User: What surface of the Triticum dirigent protein does this 64-residue minibinder cover?

Target: MAAKNPSYFQSIPLQQIIEQKELRLHLYIFQQWSKGPRQNQQIMTNLQLPNQCGLSTVNDWPIRDGPGHNADIVARGRGLHFGTAIDEADYFHSFVIIFTDERFKGSSLQVLGTSKASSPDGEWAITGGTGEFAFAQGVVAHKMFGRDHASCFRELHIRVLCLAFPKPVSEINSSNAFFYSS

Starting binder: SEPLTPEERAEAIERLLEMMLAGVSSDTTPEKRQFLRDFLEEMSDEELRERLAENEEQEAKEAQ

Predicted starting complex, target first:
Amino acid sequence: MAAKNPSYFQSIPLQQIIEQKELRLHLYIFQQWSKGPRQNQQIMTNLQLPNQCGLSTVNDWPIRDGPGHNADIVARGRGLHFGTAIDEADYFHSFVIIFTDERFKGSSLQVLGTSKASSPDGEWAITGGTGEFAFAQGVVAHKMFGRDHASCFRELHIRVLCLAFPKPVSEINSSNAFFYSS
Amino acid sequence: SEPLTPEERAEAIERLLEMMLAGVSSDTTPEKRQFLRDFLEEMSDEELRERLAENEEQEAKEAQ
């Protein structure tokens, strides 16, 4: 049987090659799990397994454009992280970097990956994005540069492959517009 | 609780800074070190006292 409302979708061929652009971001996360005015993550559940396996945490981390105290908050890291290994403290992260600065306000990057308490530096995947980062993919290299038993600080080097400022899919359908830089 | 003397405050900040740098494996640049110090300098005497006690308590547990 034919669909009752065939206009529920459109299929539009892309014109030739859509240009890609590599963006490089240098950002800084502050995390605090201990109680206090600066706390920005909270345990939701704790399964009481070794190495915090099953310890689940919600986070809303401020992300700054520099290491200094006076650096602007340009984004928030919002989402979840939790222990997923029994034999070591290894935290799975699923969060979005939600931009609040005038350049990228309203756009986001989706982050997925793990980090170990014993070897906390590594890489996380950028698995997608929204707004100006639609169709994005890339890598977050993250390095901890300070940590005590209450909090930590991470430096991020992000490399993101983006379409050259793509419009959302609905706008592409109506305008045939290509991504542009500004 | 009683205010820290300037000397006690400086000692608490240096101790916490040492702990924060010891908690990571990579060299810290002067800019990052100053950022960590500025973060600690924003704390009240009470916050510094509580943060130091929390860190020392946890280190003692890990040594057992």
């Amino acid at each position: 049987m034919a669909a009752k409302n065939p206009s529920y979708f459109q299929s539009i061929p892309l014109q030739q090659i859509i240009e890609q652009k590599e963006l490089r971001l240098h950002l800084y996360i502050f995390q605090q799990w201990s109680k206090g005015p600066r706390q920005n993550q909270q345990i939701m559940t704790n399964l009481q397994l070794p190495n915090q396996c099953g310890l689940s945490t919600v986070n809303d981390w401020p992300i700054r454009d520099g290491p200094g105290h006076n650096a602007d908050i340009v984004a928030r890291g919002r989402g979840l992280h939790f222990g997923t290994a029994i034999d070591e403290a290894d935290y799975f992260h699923s969060f979005v970097i939600i931009f609040t600065d005038e350049r990228f306000k309203g756009s986001s990057l989706q982050v997925l990956g793990t980090s170990k308490a014993s070897s906390p530096d590594g890489e996380w995947a950028i698995t997608g994005g929204t707004g100006e980062f639609a169709f994005a993919q890339g890598v977050v290299a993250h390095k901890m540069f300070g940590r005590d038993h209450a909090s930590c600080f991470r430096e991020l080097h992000i490399r993101v492959l983006c379409l050259a400022f793509p419009k959302p899919v609905s706008e592409i359908n109506s305008s045939n517009a290509f991504f542009y830089s500004s | 609780s009683e205010p820290l003397t300037p000397e006690e405050r400086a000692e608490a900040i240096e101790r916490l800074l040492e702990m924060m740098l010891a908690g990571v494996s990579s060299d810290t640049t002067p800019e990052k070190r100053q950022f960590l110090r500025d973060f600690l300098e924003e704390m009240s005497d009470e916050e510094l006292r509580e943060r130091l006690a929390e860190n020392e308590e946890q280190e003692a547990k890990e040594a057992q």

Reply: It covers a patch of strands bearing the target's Phe30, Phe145 and Phe153, along with loops carrying Arg38, Pro67, His69, Asp148 and His149. All structures and binding outcomes here are computed, not measured. Each step makes one replacement in the baseline, the best design so far.

User: What does aspartate in place of Val24 do? This binder loop residue rests against the target's Met144, Phe145 and Gly146.

Reply: Predicted affinity is about the same, so valine stays. Aspartate touches only Phe145, and the binder's Met20 loses its backbone hydrogen bond to target Arg147. New contacts elsewhere, including Met20 with target Gly146, may compensate.

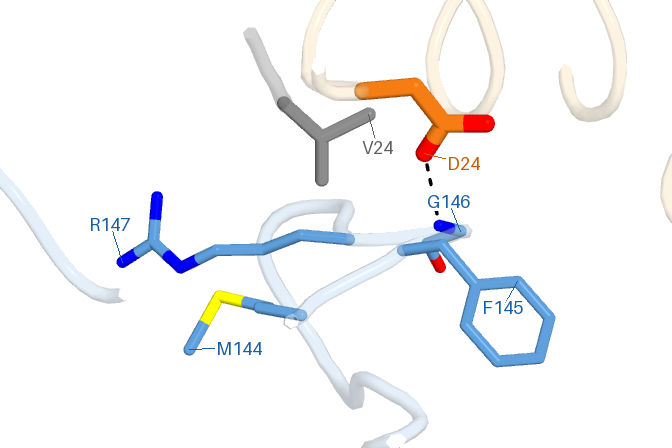
Aspartate (orange) in place of Val24 (gray), with target Met144, Phe145, Gly146 and Arg147 in blue. Throughout, dashed lines are the polar contacts of just the one model drawn; some don't hold up in repeat predictions, and the text doesn't count them.

User: And leucine in place of Gln58, which lies against target His149 from the binder's third helix?

Reply: The design is predicted to bind about as well, and the baseline stands. Leucine also meets His149, suggesting that this contact does not need glutamine's amide.

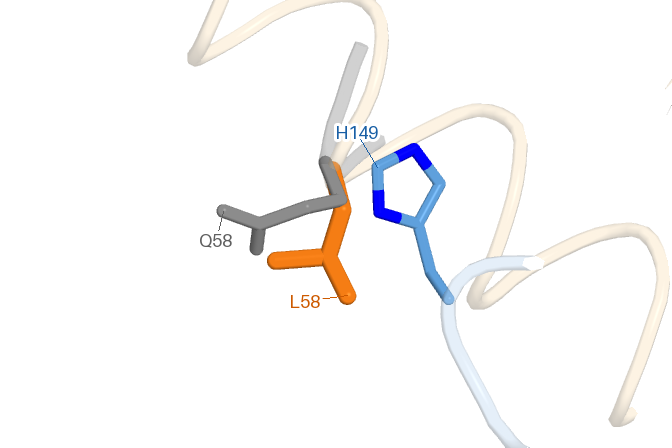
Leucine in place of Gln58, beside target His149.

User: In the second helix, binder Glu42 contacts target His69. What about leucine in place of Glu42?

Reply: Predicted affinity holds level, so glutamate remains. Leucine keeps the His69 contact, which apparently does not depend on a negative charge.

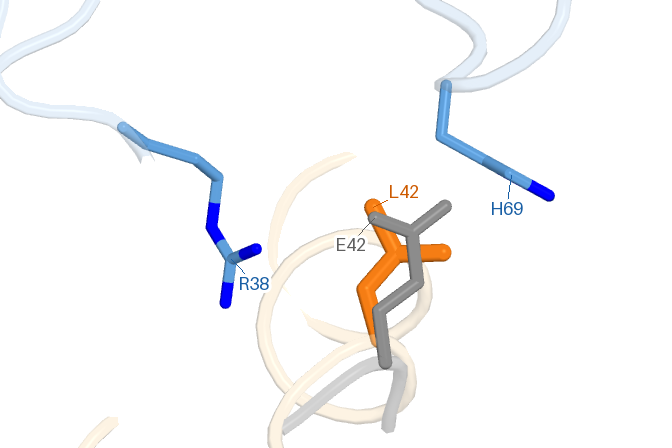
Leucine in place of Glu42, with target Arg38 and His69.

User: What happens with glutamine in place of Lys32? This second-helix lysine touches target Phe145 and forms a salt bridge with target Glu155.

Reply: Predicted affinity is higher, and this becomes the baseline. Glutamine keeps the Phe145 contact and hydrogen-bonds to Glu155, while the backbone of binder Asp27 gains a hydrogen bond to target Lys143. A neutral amide may be easier than a charged group to shield from water beside the aromatic ring.

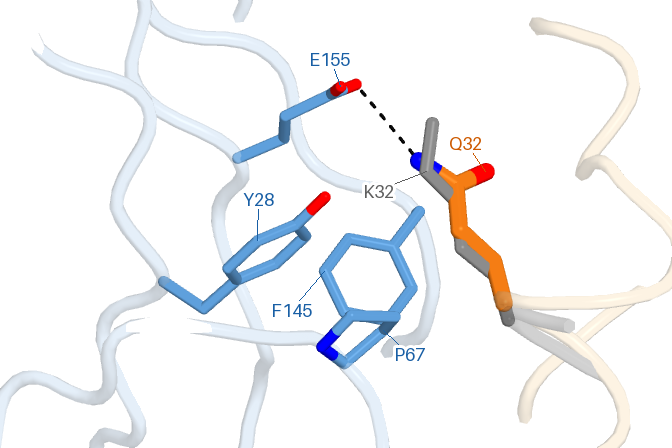
Glutamine in place of Lys32, with target Tyr28, Pro67, Phe145 and Glu155.

User: How about phenylalanine in place of Asn55? From the third helix, asparagine nestles against target Asp148 and His149, hydrogen-bonding to the former and to the latter's backbone.

Reply: This design is predicted to bind worse, so asparagine stays. Phenylalanine only grazes His149, and binder Glu54 shifts its hydrogen bond from target Ser34 to His149. The likely cost is losing asparagine's hydrogen bonds, which the ring cannot make.

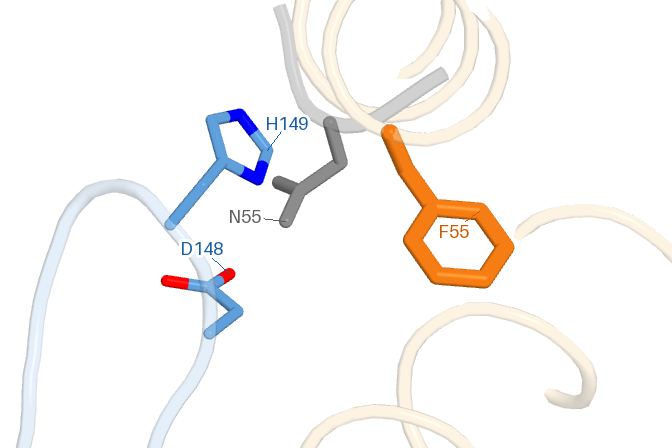
Phenylalanine in place of Asn55, near target Asp148 and His149.

User: On the same helix, Arg51 forms a salt bridge with target Asp148 and hydrogen bonds with the target's Gln32 and Ser151. What does glutamate in place of Arg51 do?

Reply: Predicted affinity is far lower, and arginine is retained. Glutamate loses those interactions and puts a negative charge near Asp148, while binder Asn55 also loses its hold on that aspartate. Repulsion and a disrupted polar network probably combine to cause the large drop.

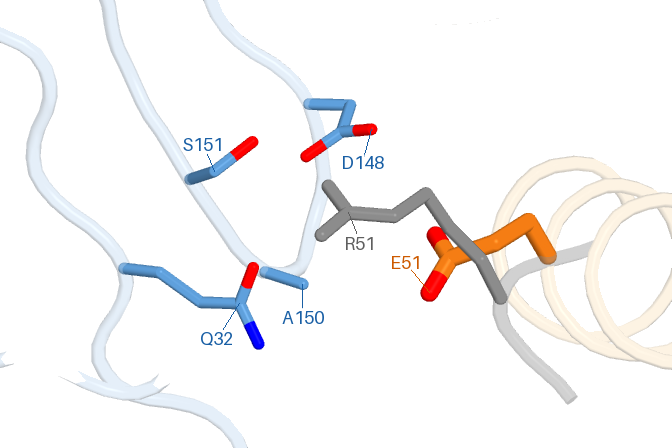
Glutamate in place of Arg51, with target Gln32, Asp148 and Ser151.

User: And alanine in place of Phe35? This second-helix ring contacts the target's Pro67, Gly68, His69, Phe145 and Phe153.

Reply: The design is predicted to bind better, so alanine joins binder Gln32 in the baseline. It touches only Pro67, and binder Arg51 loses its hydrogen bond to the target's Gln32. These lost contacts do not explain the gain. Perhaps the bulky ring crowds the target loop.

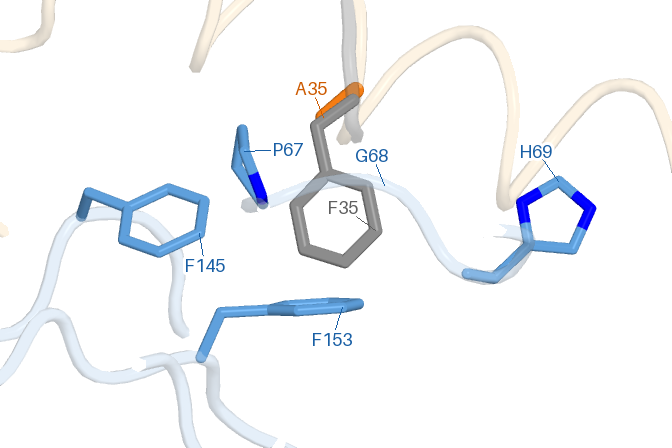
Alanine in place of Phe35, with target Pro67, Gly68, His69, Phe145 and Phe153.

User: What about aspartate in place of Glu42, shortening the side chain that rests on target His69?

Reply: There is no real change in predicted affinity, and glutamate stays. Aspartate keeps the contact and adds hydrogen bonds to target His69 and Asn70, but these may simply replace bonds to water.

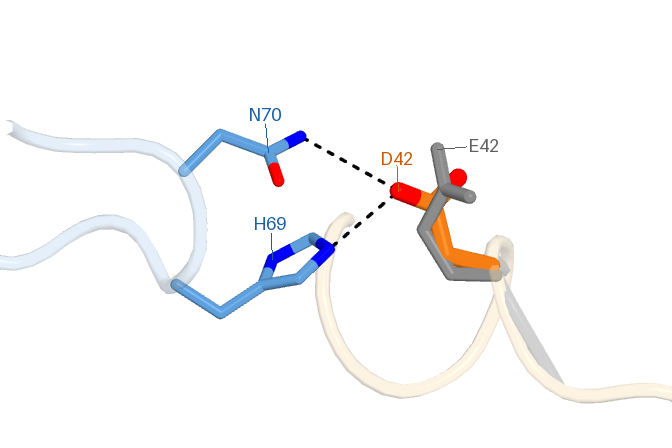
Aspartate in place of Glu42, beside target His69 and Asn70.

User: How does glutamate in place of Gln58 fare, where glutamine meets target His149?

Reply: It is predicted to bind much like the baseline and is not kept. Glutamate lies against His149 as glutamine and leucine do, so this position seems tolerant of different chemistries.

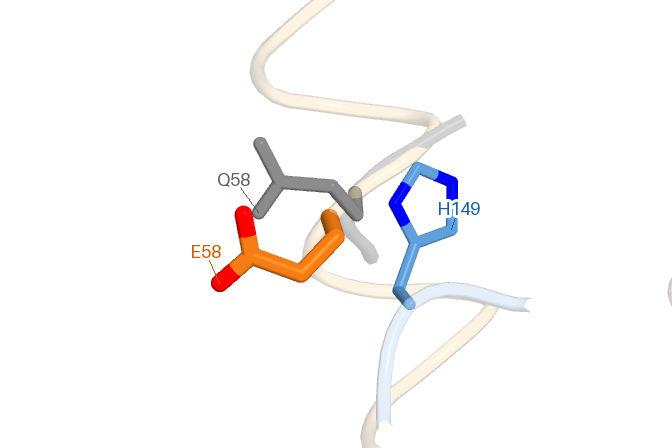
Glutamate in place of Gln58, next to target His149.

User: What about alanine in place of Pro6, a first-helix residue with no lasting target contact?

Reply: This step leaves predicted affinity essentially unchanged, and proline remains. Alanine also makes no consistent contact, probably being too distant to matter.

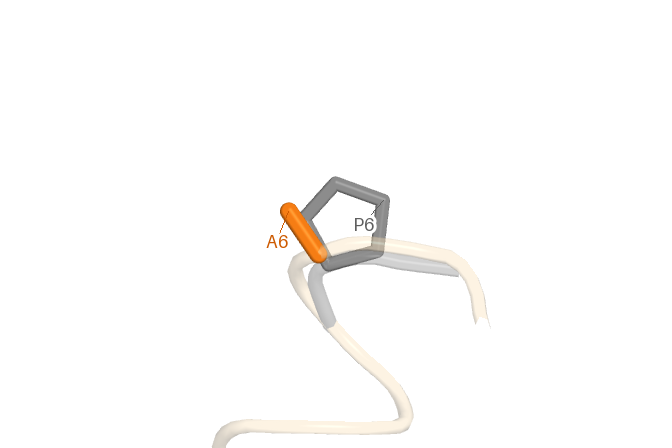
Alanine in place of Pro6, with no target residue near enough to show.

User: And aspartate in place of Glu62, which just brushes target His149 from the third helix?

Reply: Predicted affinity is similar, so the baseline holds. Aspartate's contact is equally faint, suggesting that neither acid contributes much.

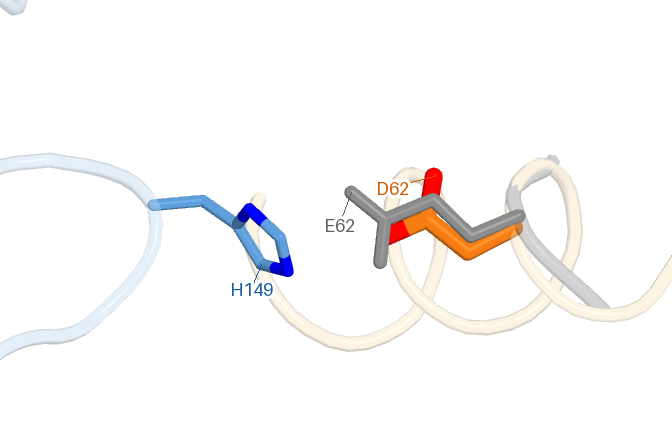
Aspartate in place of Glu62, with target His149.

User: Binder Ala35 touches only target Pro67. What happens with lysine in place of Ala35?

Reply: Predicted affinity is lower, and alanine stays. Lysine reaches target Pro67, Gly68 and Phe145, and binder Arg51 regains its hydrogen bond to target Gln32. Both lysine and phenylalanine touch more of the target yet trail alanine, which suggests that room is limited. Partly burying lysine's charge may add a cost.

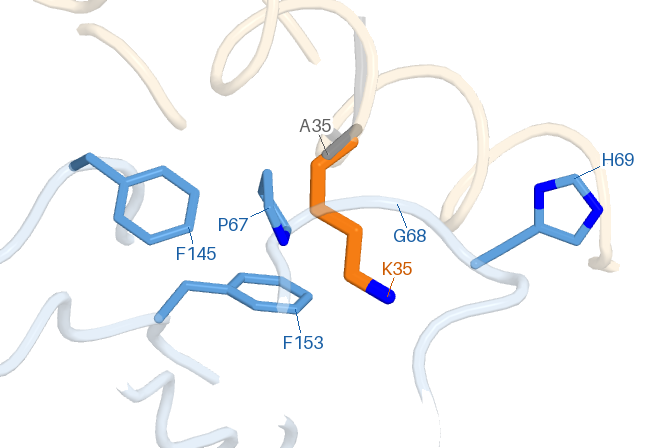
Lysine in place of Ala35, with target Pro67, Gly68, His69, Phe145 and Phe153.

User: What does histidine in place of the binder's Gln32 do? Glutamine contacts target Phe145 and hydrogen-bonds to target Glu155.

Reply: The two designs are predicted to bind about equally, so glutamine is kept. Histidine hydrogen-bonds to target Tyr28 and sits against it, Pro67, Phe145 and Glu155. Being polar and mostly uncharged, it may suit this spot for the same reason as glutamine.

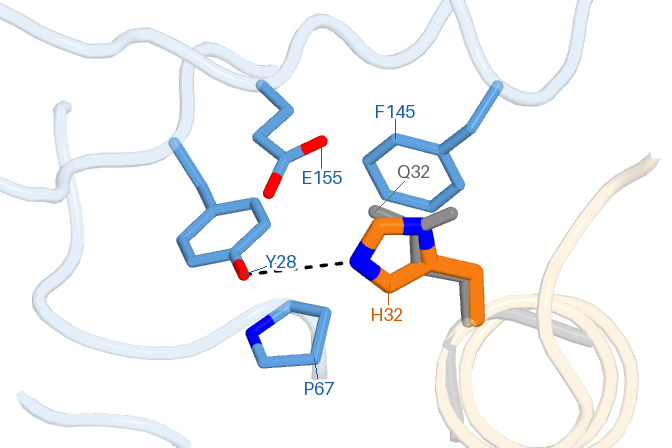
Histidine in place of binder Gln32, with target Tyr28, Pro67, Phe145 and Glu155.

User: How about valine in place of Asp27? In the current baseline, this loop residue only skims target Lys143.

Reply: Predicted affinity hardly moves, and aspartate remains. Valine touches Lys143 just as lightly, so attraction between the opposite charges probably adds little.

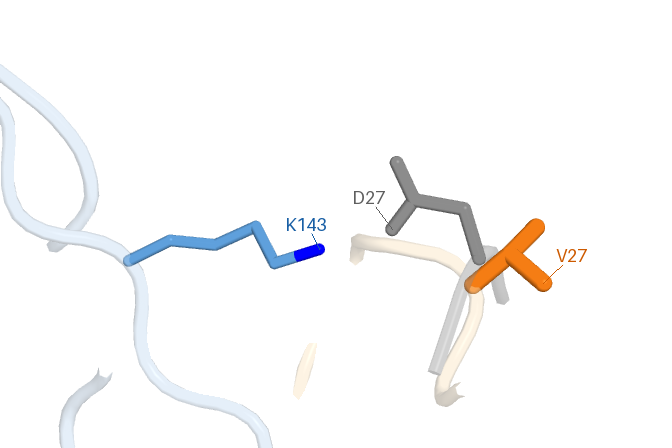
Valine in place of Asp27, near target Lys143.

User: And asparagine in place of Glu42, the neighbor of target His69?

Reply: The design is predicted to bind comparably, leaving the baseline as it is. Asparagine gives up the His69 contact and only brushes target Arg38, suggesting that the contact is dispensable.

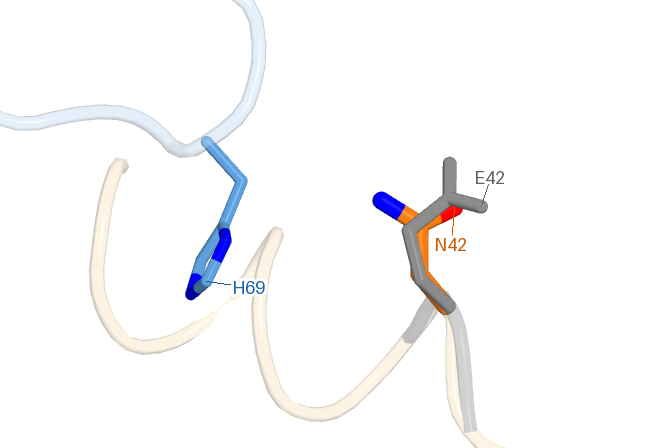
Asparagine in place of Glu42, with target His69.

User: Which design comes out best overall?

Reply: The binder with glutamine in place of Lys32 and alanine in place of Phe35 does. Its predicted affinity is higher than the starting design's, and its interface is modelled with confidence.

Final binder: SEPLTPEERAEAIERLLEMMLAGVSSDTTPEQRQALRDFLEEMSDEELRERLAENEEQEAKEAQ

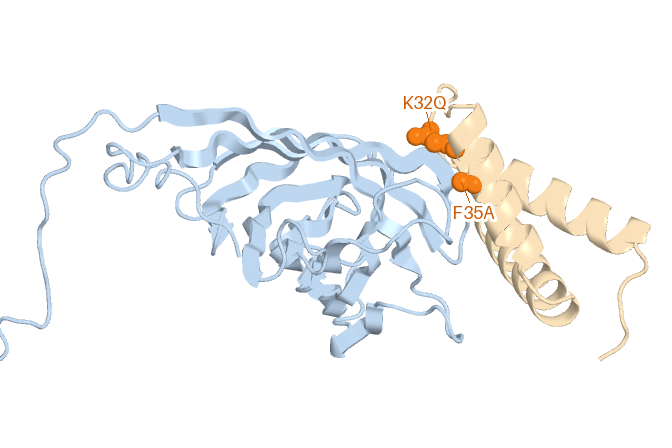
The final complex, with the target pale blue, the binder pale orange, and the binder's changed side chains, Gln32 and Ala35, as orange spheres.

User: What does this target want from a binder?

Reply: The predictions favor polar partners for the target's Asp148 loop: a positive arginine at binder position 51 and a hydrogen-bonding asparagine at 55. They also favor a small side chain at binder position 35, facing target Pro67, and a largely neutral polar one, glutamine or histidine, at 32, beside target Phe145 and Glu155.

The binder's Met20, Leu36 and Phe39 cover the target's aromatic strand patch with hydrophobic side chains, and its Glu47 pairs with target Arg38, though no step tests these positions. Binder positions 6, 24, 27, 42, 58 and 62 tolerate the replacements tried without a predicted gain.

The predictions argue against a negative charge at binder position 51, an aromatic ring that sacrifices the hydrogen bonds at 55, and large side chains at 35, even when they add contacts.